Engineer: The target is a DUF1667 domain-containing protein from Atribacterota: MLKLSEAQSKESKQLICTSCPMGCSLRVEKDGEKIVVTGAKCKRGSQYAQDEMLNPKRTVTTTVVVMNGEIRRLPVRTKNPFPLRRISELIQFLSTIEAEAPVHVGQVIATNSLGEGVDIIATRTVLKRSK

The starting nanobody, numbered sequentially along its chain, is: QWQLVESGGGLVQAGGSLRLSCTASGFIFRKIGVGWYRQTAGNEREWVAFISSRSFTTYADSVKGRFTISRDNAKNTVYLQMNSLKPEDTAVYYCAAEALVGGNAKQYWGQGTPVTVSS

Co-folded model of the target and the binder:
């Protein structure tokens, strides 16, 4: 049983199913403790919508090492929401990443992190350290 | 000229093992992470495993405990040891490296190596 306690009474979401060539437009609504899917033309579309609702995601912000920068740590964030269930893995992965100064805000530091299709971008410019 | 070449694919019976290799050239190998992906006809590529430049490893749930990714920096090679293979592991397997181009991380792909697991 899944509960989406903070948004459960009013939460709905419009999705495009990518499970088949039909590309069904889906509406996913929380109805008490149950998730209701409308617009699905096959079982795969209904399953896809349930998985999206049960896999909460958030923008994650943290820092990575930056070499030869004015500061040692580069602020970064996920460009798109990243699954909460994998945040510990993401932090461990990012602890192995070293950026090289100069780095500019918006620069992609890592792509497709952990297979989730989510890029990591710099949120601050860090210039090269003066000699 | 960045290049990745996969090898080691083939036909194997369920329960068997294969070791895939991904050899990189044109990269500063110790500085790249490498992932394995797989694809069946008509589907999107599915991420399988990843090893970072500092040997952090992570796996898709469907292969945890059966597959092991490793790297040999002296040979510029990443390996995927696949044990306890199942018919659903049948796919073309690709390696992908991440390298900085113009200050941004970008992925580079190999050509793939087919793996068939018979029941």
């Amino acid at each position: 049983m899944l509960k989406l306690s903070e948004a459960q009474s009013k939460e709905s979401k419009q999705l495009i199913c990518t499970s088949c060539p039909m590309g069904c437009s889906l509406r996913v609504e929380k109805d008490g403790e149950k998730i209701v899917v409308t617009g699905a033309k096959c079982k795969r579309g209904s399953q896809y919508a349930q998985d999206e609702m049960l896999n909460p995601k958030r923008t994650v912000t943290t820092t990575v090492v930056v070499m030869n920068g004015e500061i040692r740590r580069l602020p970064v964030r996920t460009k798109n929401p990243f699954p909460l269930r994998r945040i510990s893995e993401l932090i461990q992965f990012l602890s192995t990443i070293e950026a090289e100064a100069p780095v500019h805000v918006g620069q992609v530091i890592a792509t497709n992190s952990l297979g989730e299709g989510v890029d990591i971008i710099a949120t601050r410019t860090v210039l090269k350290r003066s000699k | 000229q960045w290049q990745l070449v996969e090898s080691g694919g083939g036909l194997v019976q369920a329960g068997g093992s294969l070791r895939l290799s991904c050899t990189a050239s044109g990269f500063i190998f110790r500085k790249i992470g490498v992932g394995w992906y797989r694809q069946t006809a008509g589907n999107e590529r599915e991420w399988v495993a990843f090893i970072s430049s500092r040997s952090f490893t992570t796996y898709a749930d469907s292969v945890k405990g059966r597959f092991t990714i490793s790297r040999d920096n002296a040979k510029n090679t990443v390996y995927l040891q696949m044990n306890s293979l199942k018919p659903e592991d049948t796919a073309v397997y690709y390696c992908a490296a991440e390298a900085l181009v113009g200050g941004n991380a970008k992925q580079y792909w190999g050509q793939g190596t087919p793996v068939t697991v018979s029941s």

Analyst: All structures and outcomes here are computed predictions, with no experimental test behind them.

Engineer: What do Phe56→Arg and Leu100→Arg do to the starting binder?

Analyst: Predicted binding is far weaker. Phe56, in CDR2, rests against target helix residues Gln92, Phe93 and Thr96, while Leu100, in CDR3, has no stable contact. The mutant cannot be placed reliably, so neither arginine's role is clear.

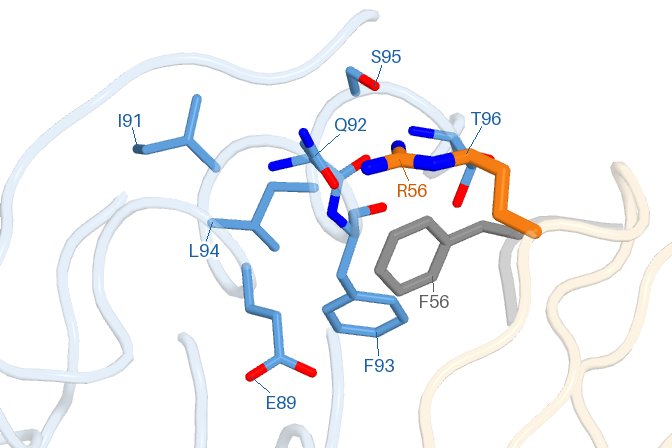
Phe56→Arg on the earlier pose near target Gln92, Phe93 and Thr96, with the old side chain gray, the new orange and target residues blue. Here and below, any dashes link polar atoms that lie close in one sampled model; only those that persist from model to model count as bonds in the text.

Engineer: And Arg54→Gly with Phe56→Leu, again from the start?

Analyst: The modelled interface deteriorates sharply, leaving no dependable pose. Arg54, in CDR2, touches target Thr96 and forms a salt bridge with target Glu98. Glycine cannot supply that charge, and leucine offers the helix less surface than phenylalanine, so either loss could matter.

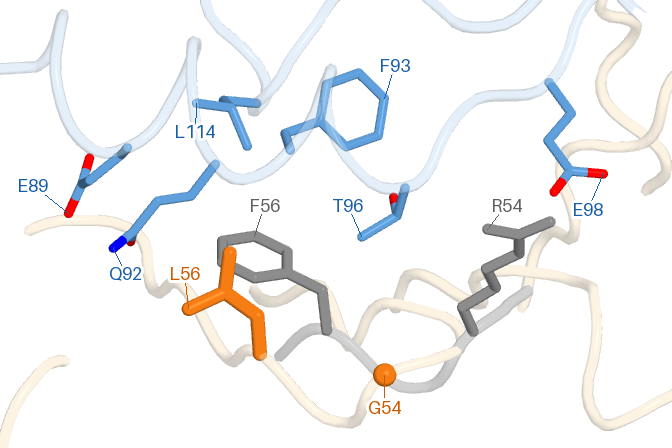
Arg54→Gly and Phe56→Leu beside target Gln92, Phe93, Thr96 and Glu98.

Engineer: What about Thr58→Leu with Leu100→Arg?

Analyst: Predicted binding is far stronger, making this the best design so far. In CDR2, Thr58 hydrogen-bonds to target Glu89 and touches Leu114; leucine instead lies against the helix at Gln92 and Phe93. Arg100 adds hydrogen bonds to the target backbone at loop residues Val108 and Ile109.

Binder Gln107 also replaces framework Tyr37 as the partner of target Asn112, while binder Ser52 loses its hydrogen bond to Thr96 and binder Trp47 its contact with Gly115. Nonpolar packing and the new bonds plausibly outweigh those losses, but neither mutation can take sole credit.

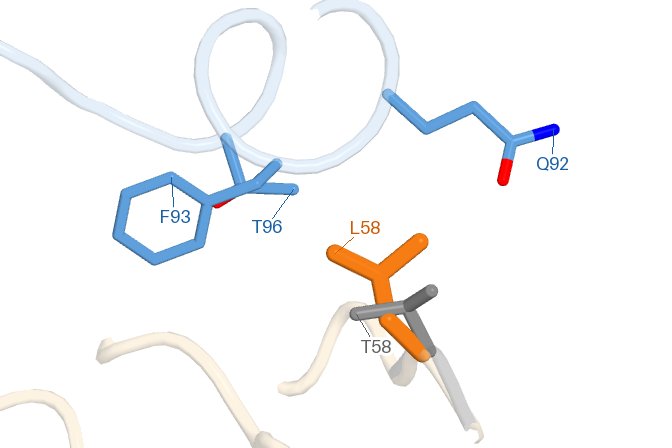
Thr58→Leu near target Gln92, Phe93 and Thr96, with the old binder laid onto the new pose.

Engineer: Carrying both forward, what happens with Leu58→Glu and Gly103→Asn?

Analyst: That mutant is far inferior by the score and has no trustworthy pose. Glutamate would bring a charge to where leucine meets target Phe93. Gly103, in CDR3, bonds through its backbone to target Gln107, and a side chain might disturb that geometry.

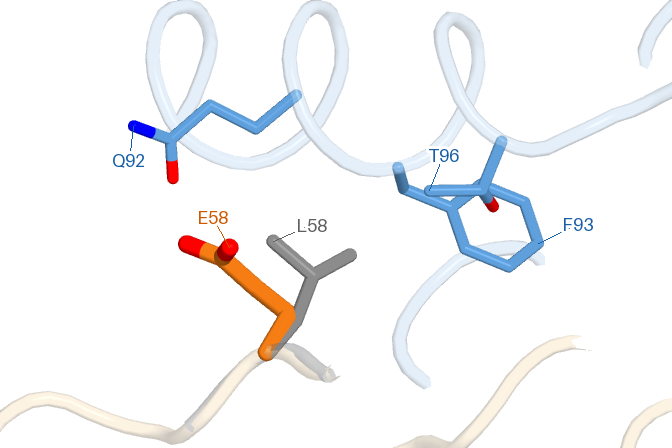
Leu58→Glu on the earlier pose, beside target Gln92, Phe93 and Thr96.

Engineer: How do the binder mutations Glu98→Leu and Arg100→Asp fare?

Analyst: They make predicted binding much weaker. Binder Glu98 hydrogen-bonds to the target backbone at Thr111, and Arg100 does so at Val108 and Ile109. The new arrangement is uncertain, but leucine's side chain cannot hydrogen-bond, and aspartate lacks arginine's reach and donor groups.

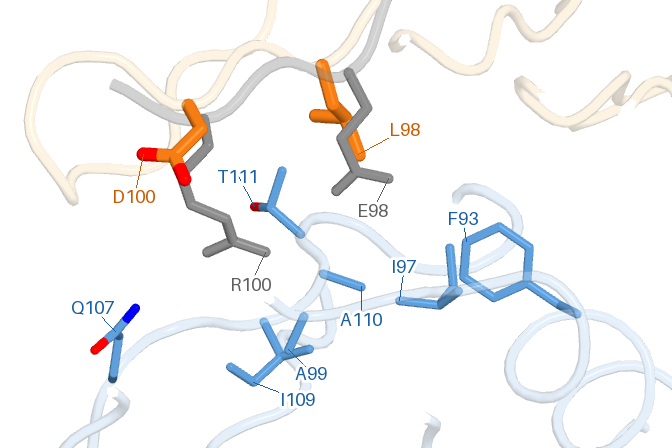
Glu98→Leu and Arg100→Asp on the earlier pose, near target Ile109, Ala110 and Thr111.

Engineer: Suppose Glu98→Leu comes with Gly33→Ala instead?

Analyst: The modelled interface again deteriorates badly, with no reliable placement. Gly33, in CDR1, has no lasting target contact. Losing the glutamate's bond to target Thr111 is a shared suspect, although the added methyl group could also disturb the binder itself.

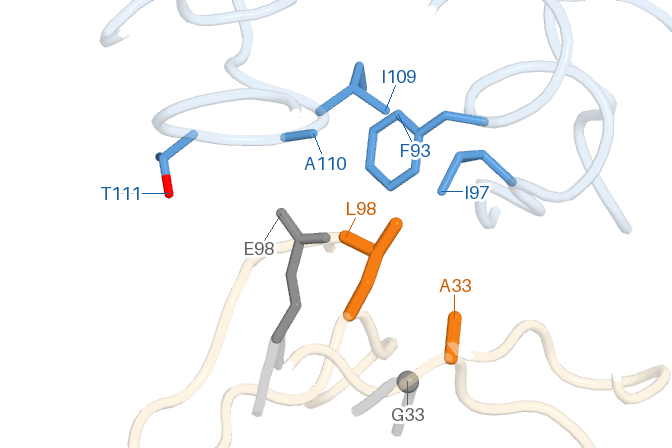
Glu98→Leu and Gly33→Ala with target Phe93, Ile97, Ala110 and Thr111.

Engineer: What comes of Phe56→Arg with Tyr59→Phe?

Analyst: The modelled interface improves, and this becomes the best design so far. With Leu58 covering target Gln92 and Phe93, Phe56 touches only Thr96. Arginine keeps that contact, rests against target Ser95 and hydrogen-bonds to its side chain and backbone. Binder position 59 goes from no stable contact to grazing target Glu89, so it may contribute too.

Arg56 and Arg100 fare badly together in the starting background, which suggests that context matters: Leu58 may take over the packing that Phe56 supplies there.

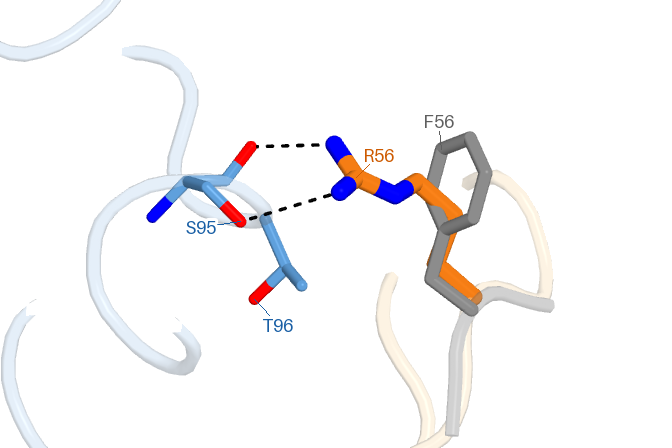
Phe56→Arg beside target Ser95 and Thr96.

Engineer: From that design, what about Arg56→Phe and Ala105→Trp?

Analyst: Predicted binding is much weaker, and the pose is unresolved. The reversal removes the group that bonds to target Ser95. Ala105, in CDR3, sits against target Val108 and Ala110 and pairs backbone to backbone with Val108, so tryptophan may be too bulky for such a close approach.

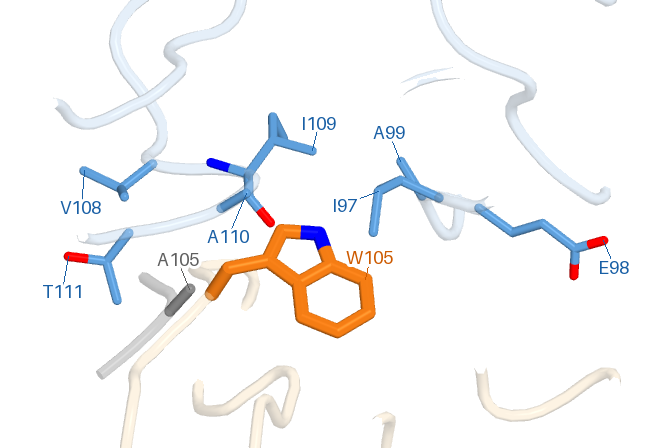
Ala105→Trp on the earlier pose, near target Val108, Ile109 and Ala110.

Engineer: And Ser53→Arg with Leu58→Ser?

Analyst: By the score, it is far inferior. Ser53, in CDR2, makes no regular contact, whereas Leu58 covers target Gln92 and Phe93. A small polar serine probably covers them poorly, though without a credible pose an effect of Arg53 remains possible.

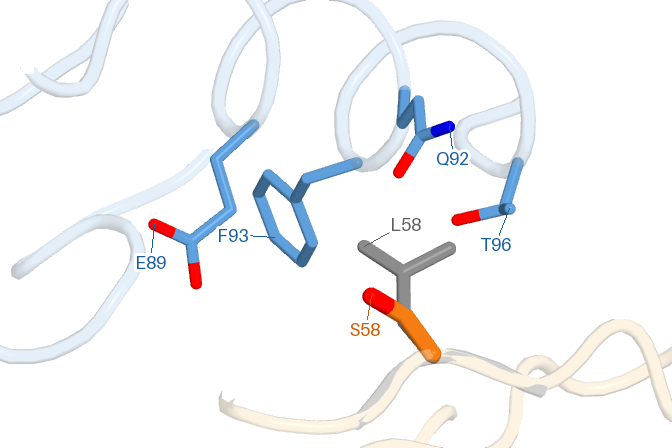
Leu58→Ser on the earlier pose, with target Glu89, Gln92, Phe93 and Thr96.

Engineer: What do Ser52→Gly and Asn104→Gly do?

Analyst: The modelled interface deteriorates severely, and no convincing pose emerges. Binder Ser52 touches target Thr96, while Asn104, in CDR3, lies against target Val108 and bonds to its backbone. Glycines remove both side chains and may loosen both binder loops.

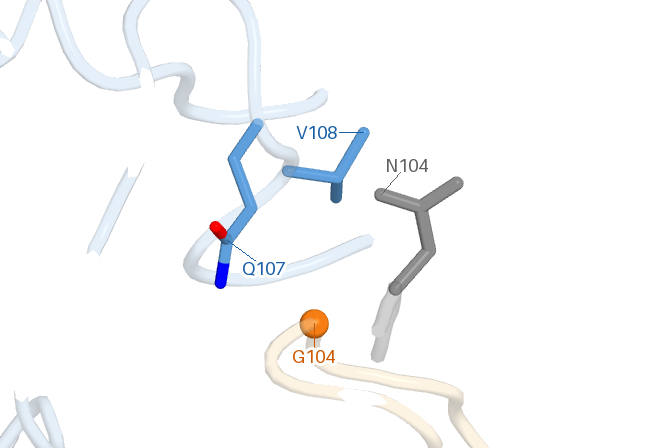
Asn104→Gly beside target Gln107 and Val108.

Engineer: How does Lys31→Ile with Leu58→Ser compare?

Analyst: Predicted binding is far weaker. Neither residue at CDR1 position 31 holds a target contact. Ser58 still touches target Gln92 but loses Phe93, the pose shifts, and binder Glu98 stops packing against target Thr111. This fits a need for nonpolar bulk at 58, without isolating it.

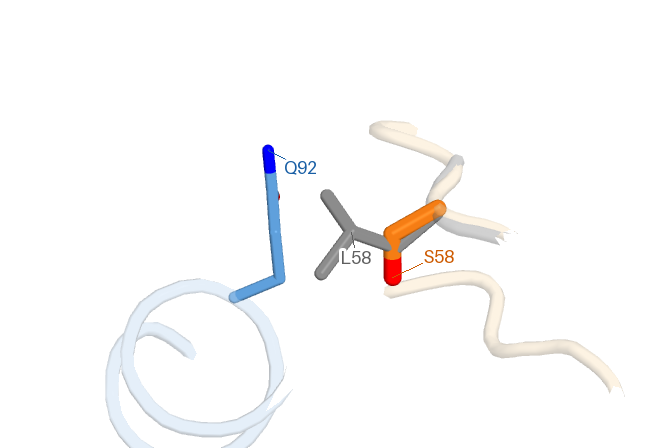
Leu58→Ser near target Gln92, with the old binder laid onto the new pose.

Engineer: What about Asn104→Gly with Lys106→Asp?

Analyst: This mutant is greatly inferior by the score and adopts a different pose. Gly104 loses the asparagine's hold on target Val108. Binder Lys106 only brushes target Thr111, and aspartate only brushes Thr123. The lost hydrogen bond may be responsible, as may the charge reversal.

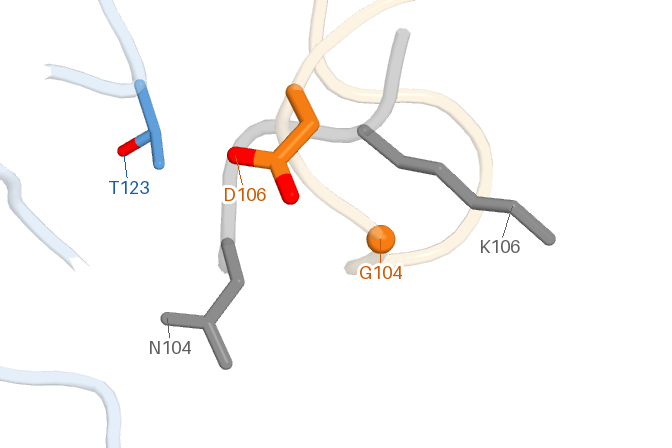
Asn104→Gly and Lys106→Asp with target Thr123, the old binder laid onto the new pose.

Engineer: And Glu98→Leu with Gly103→Leu in the binder?

Analyst: Much weaker binding is predicted, with no dependable pose. The glutamate's bond to target Thr111 cannot form, and Leu103 may hinder the backbone bond to target Gln107. Every mutant containing Glu98→Leu fares badly, though it never appears alone.

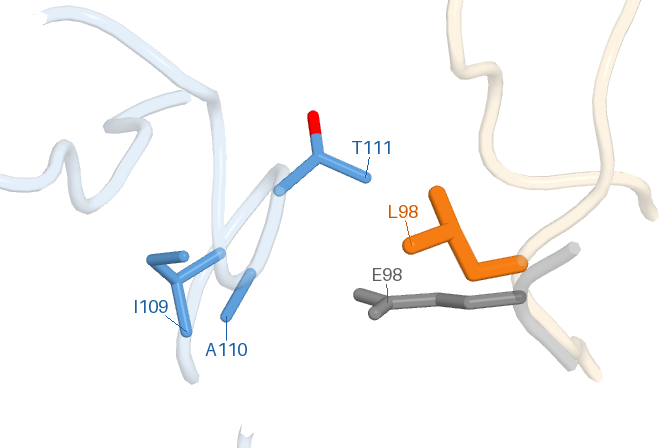
Glu98→Leu on the earlier pose, beside target Ile109, Ala110 and Thr111.

Engineer: What follows from Ser52→Asp and Arg54→Lys?

Analyst: The modelled interface deteriorates greatly, and the new contacts are uncertain. Ser52 sits against target Thr96, and Arg54 pairs with target Glu98. Lysine keeps the charge but changes its geometry, while aspartate might be repelled by that same glutamate.

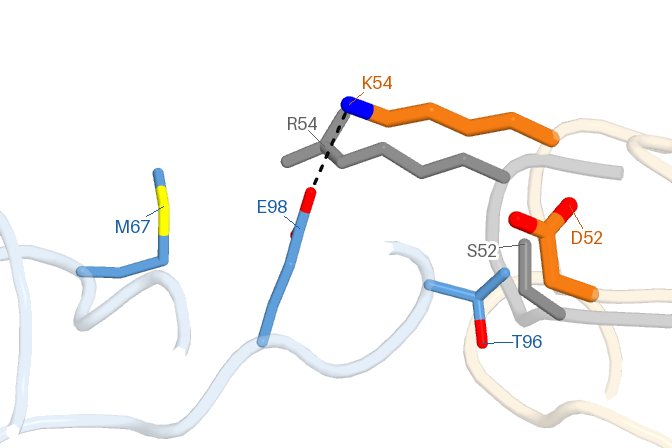
Ser52→Asp and Arg54→Lys near target Met67, Thr96 and Glu98.

Engineer: How about Arg100→Gln with Asn104→Val?

Analyst: Predicted binding is weaker. Gln100 merely skims target Gln107, Val108 and Ile109, without arginine's backbone bonds. Val104 keeps the packing against target Val108 but loses the hydrogen bond, and binder Glu98 lets go of Thr111. Binder Ala105 gains contact with Ile109, apparently too little to compensate.

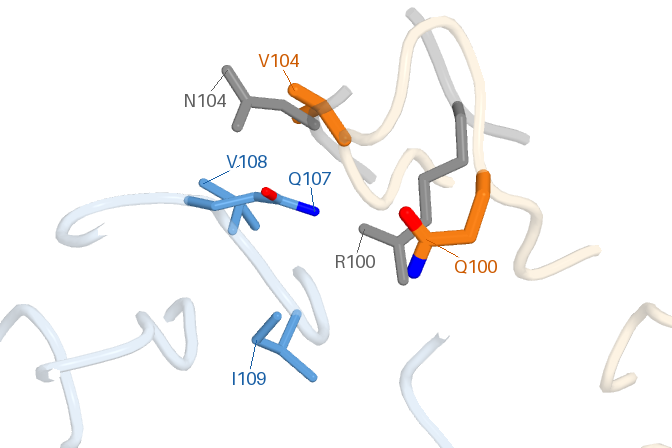
Arg100→Gln and Asn104→Val with target Gln107, Val108 and Ile109.

Engineer: What do Leu58→Val and Arg100→Tyr give?

Analyst: The mutant is about level by the score, so the best design so far stands. Val58 keeps target Gln92 and Phe93 and adds Thr96. Tyr100 loses the bond to target Val108 but retains the one to Ile109 and lies against that residue.

Elsewhere, binder Phe50 gains target Thr96 and Ile97, and the backbone of binder Asp61 bonds to Glu89. Binder Arg56 loses its bond to the Ser95 side chain, and binder Glu98 its packing against Thr111. Gains and losses seem to cancel.

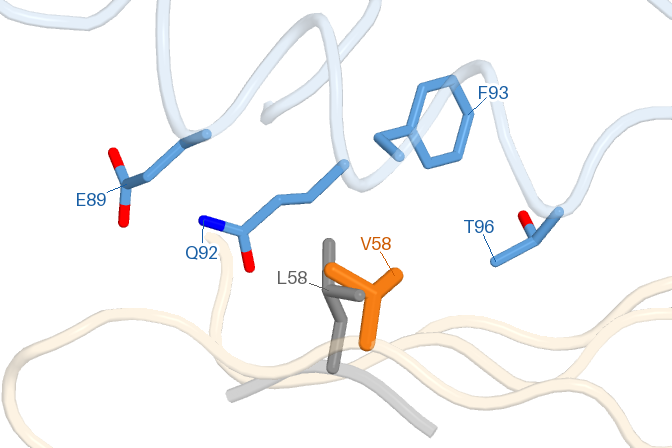
Leu58→Val beside target Glu89, Gln92, Phe93 and Thr96.

Engineer: And Ser52→His with Arg56→His?

Analyst: Predicted binding is far weaker, with no reliable pose. Histidine may crowd target Thr96 where the small Ser52 fits, and at 56 it may be too short to reproduce arginine's bonds to target Ser95.

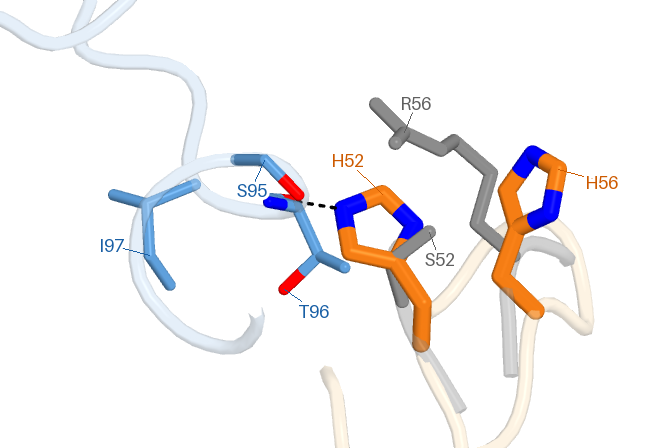
Ser52→His and Arg56→His near target Ser95, Thr96 and Ile97.

Engineer: Which design ranks highest overall?

Analyst: The one carrying Phe56→Arg, Thr58→Leu, Tyr59→Phe and Leu100→Arg. It is far superior to the start by the score, and its interface is modelled with confidence.

Its sequence is: QWQLVESGGGLVQAGGSLRLSCTASGFIFRKIGVGWYRQTAGNEREWVAFISSRSRTLFADSVKGRFTISRDNAKNTVYLQMNSLKPEDTAVYYCAAEARVGGNAKQYWGQGTPVTVSS

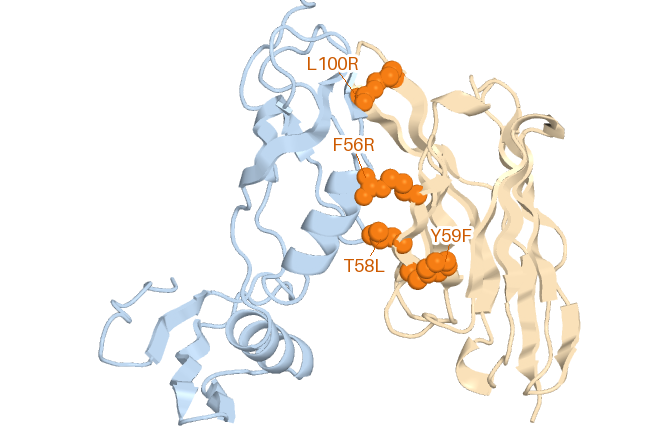
The whole final complex, with the target pale blue, the binder pale orange and side chains that differ from the start as orange spheres.

Engineer: What does this target want from a binder?

Analyst: The predictions favor CDR2 lying along the target helix and CDR3 hydrogen-bonding to the target loop from Gln107 to Asn112. Because the mutations come in pairs, the preferences at single positions are inferences.

At the helix, they favor a nonpolar side chain at binder position 58, leucine or perhaps valine, joining Phe50 against target Phe93. With that in place, Arg56 suits target Ser95, the small Ser52 fits against Thr96, and Arg54 pairs with target Glu98 just beyond.

At the loop, they favor partners for the target's backbone: binder Glu98 for Thr111, Asn104 for Val108, and a long hydrogen-bond donor at 100, arginine or possibly tyrosine, for Ile109. Binder Gly103 and Ala105 bond through their own backbones and seem best kept small.

They disfavor serine or glutamate at 58, bulk at 52, 103 or 105, and replacements at 98, 100 or 104 that give up hydrogen bonds to the target loop.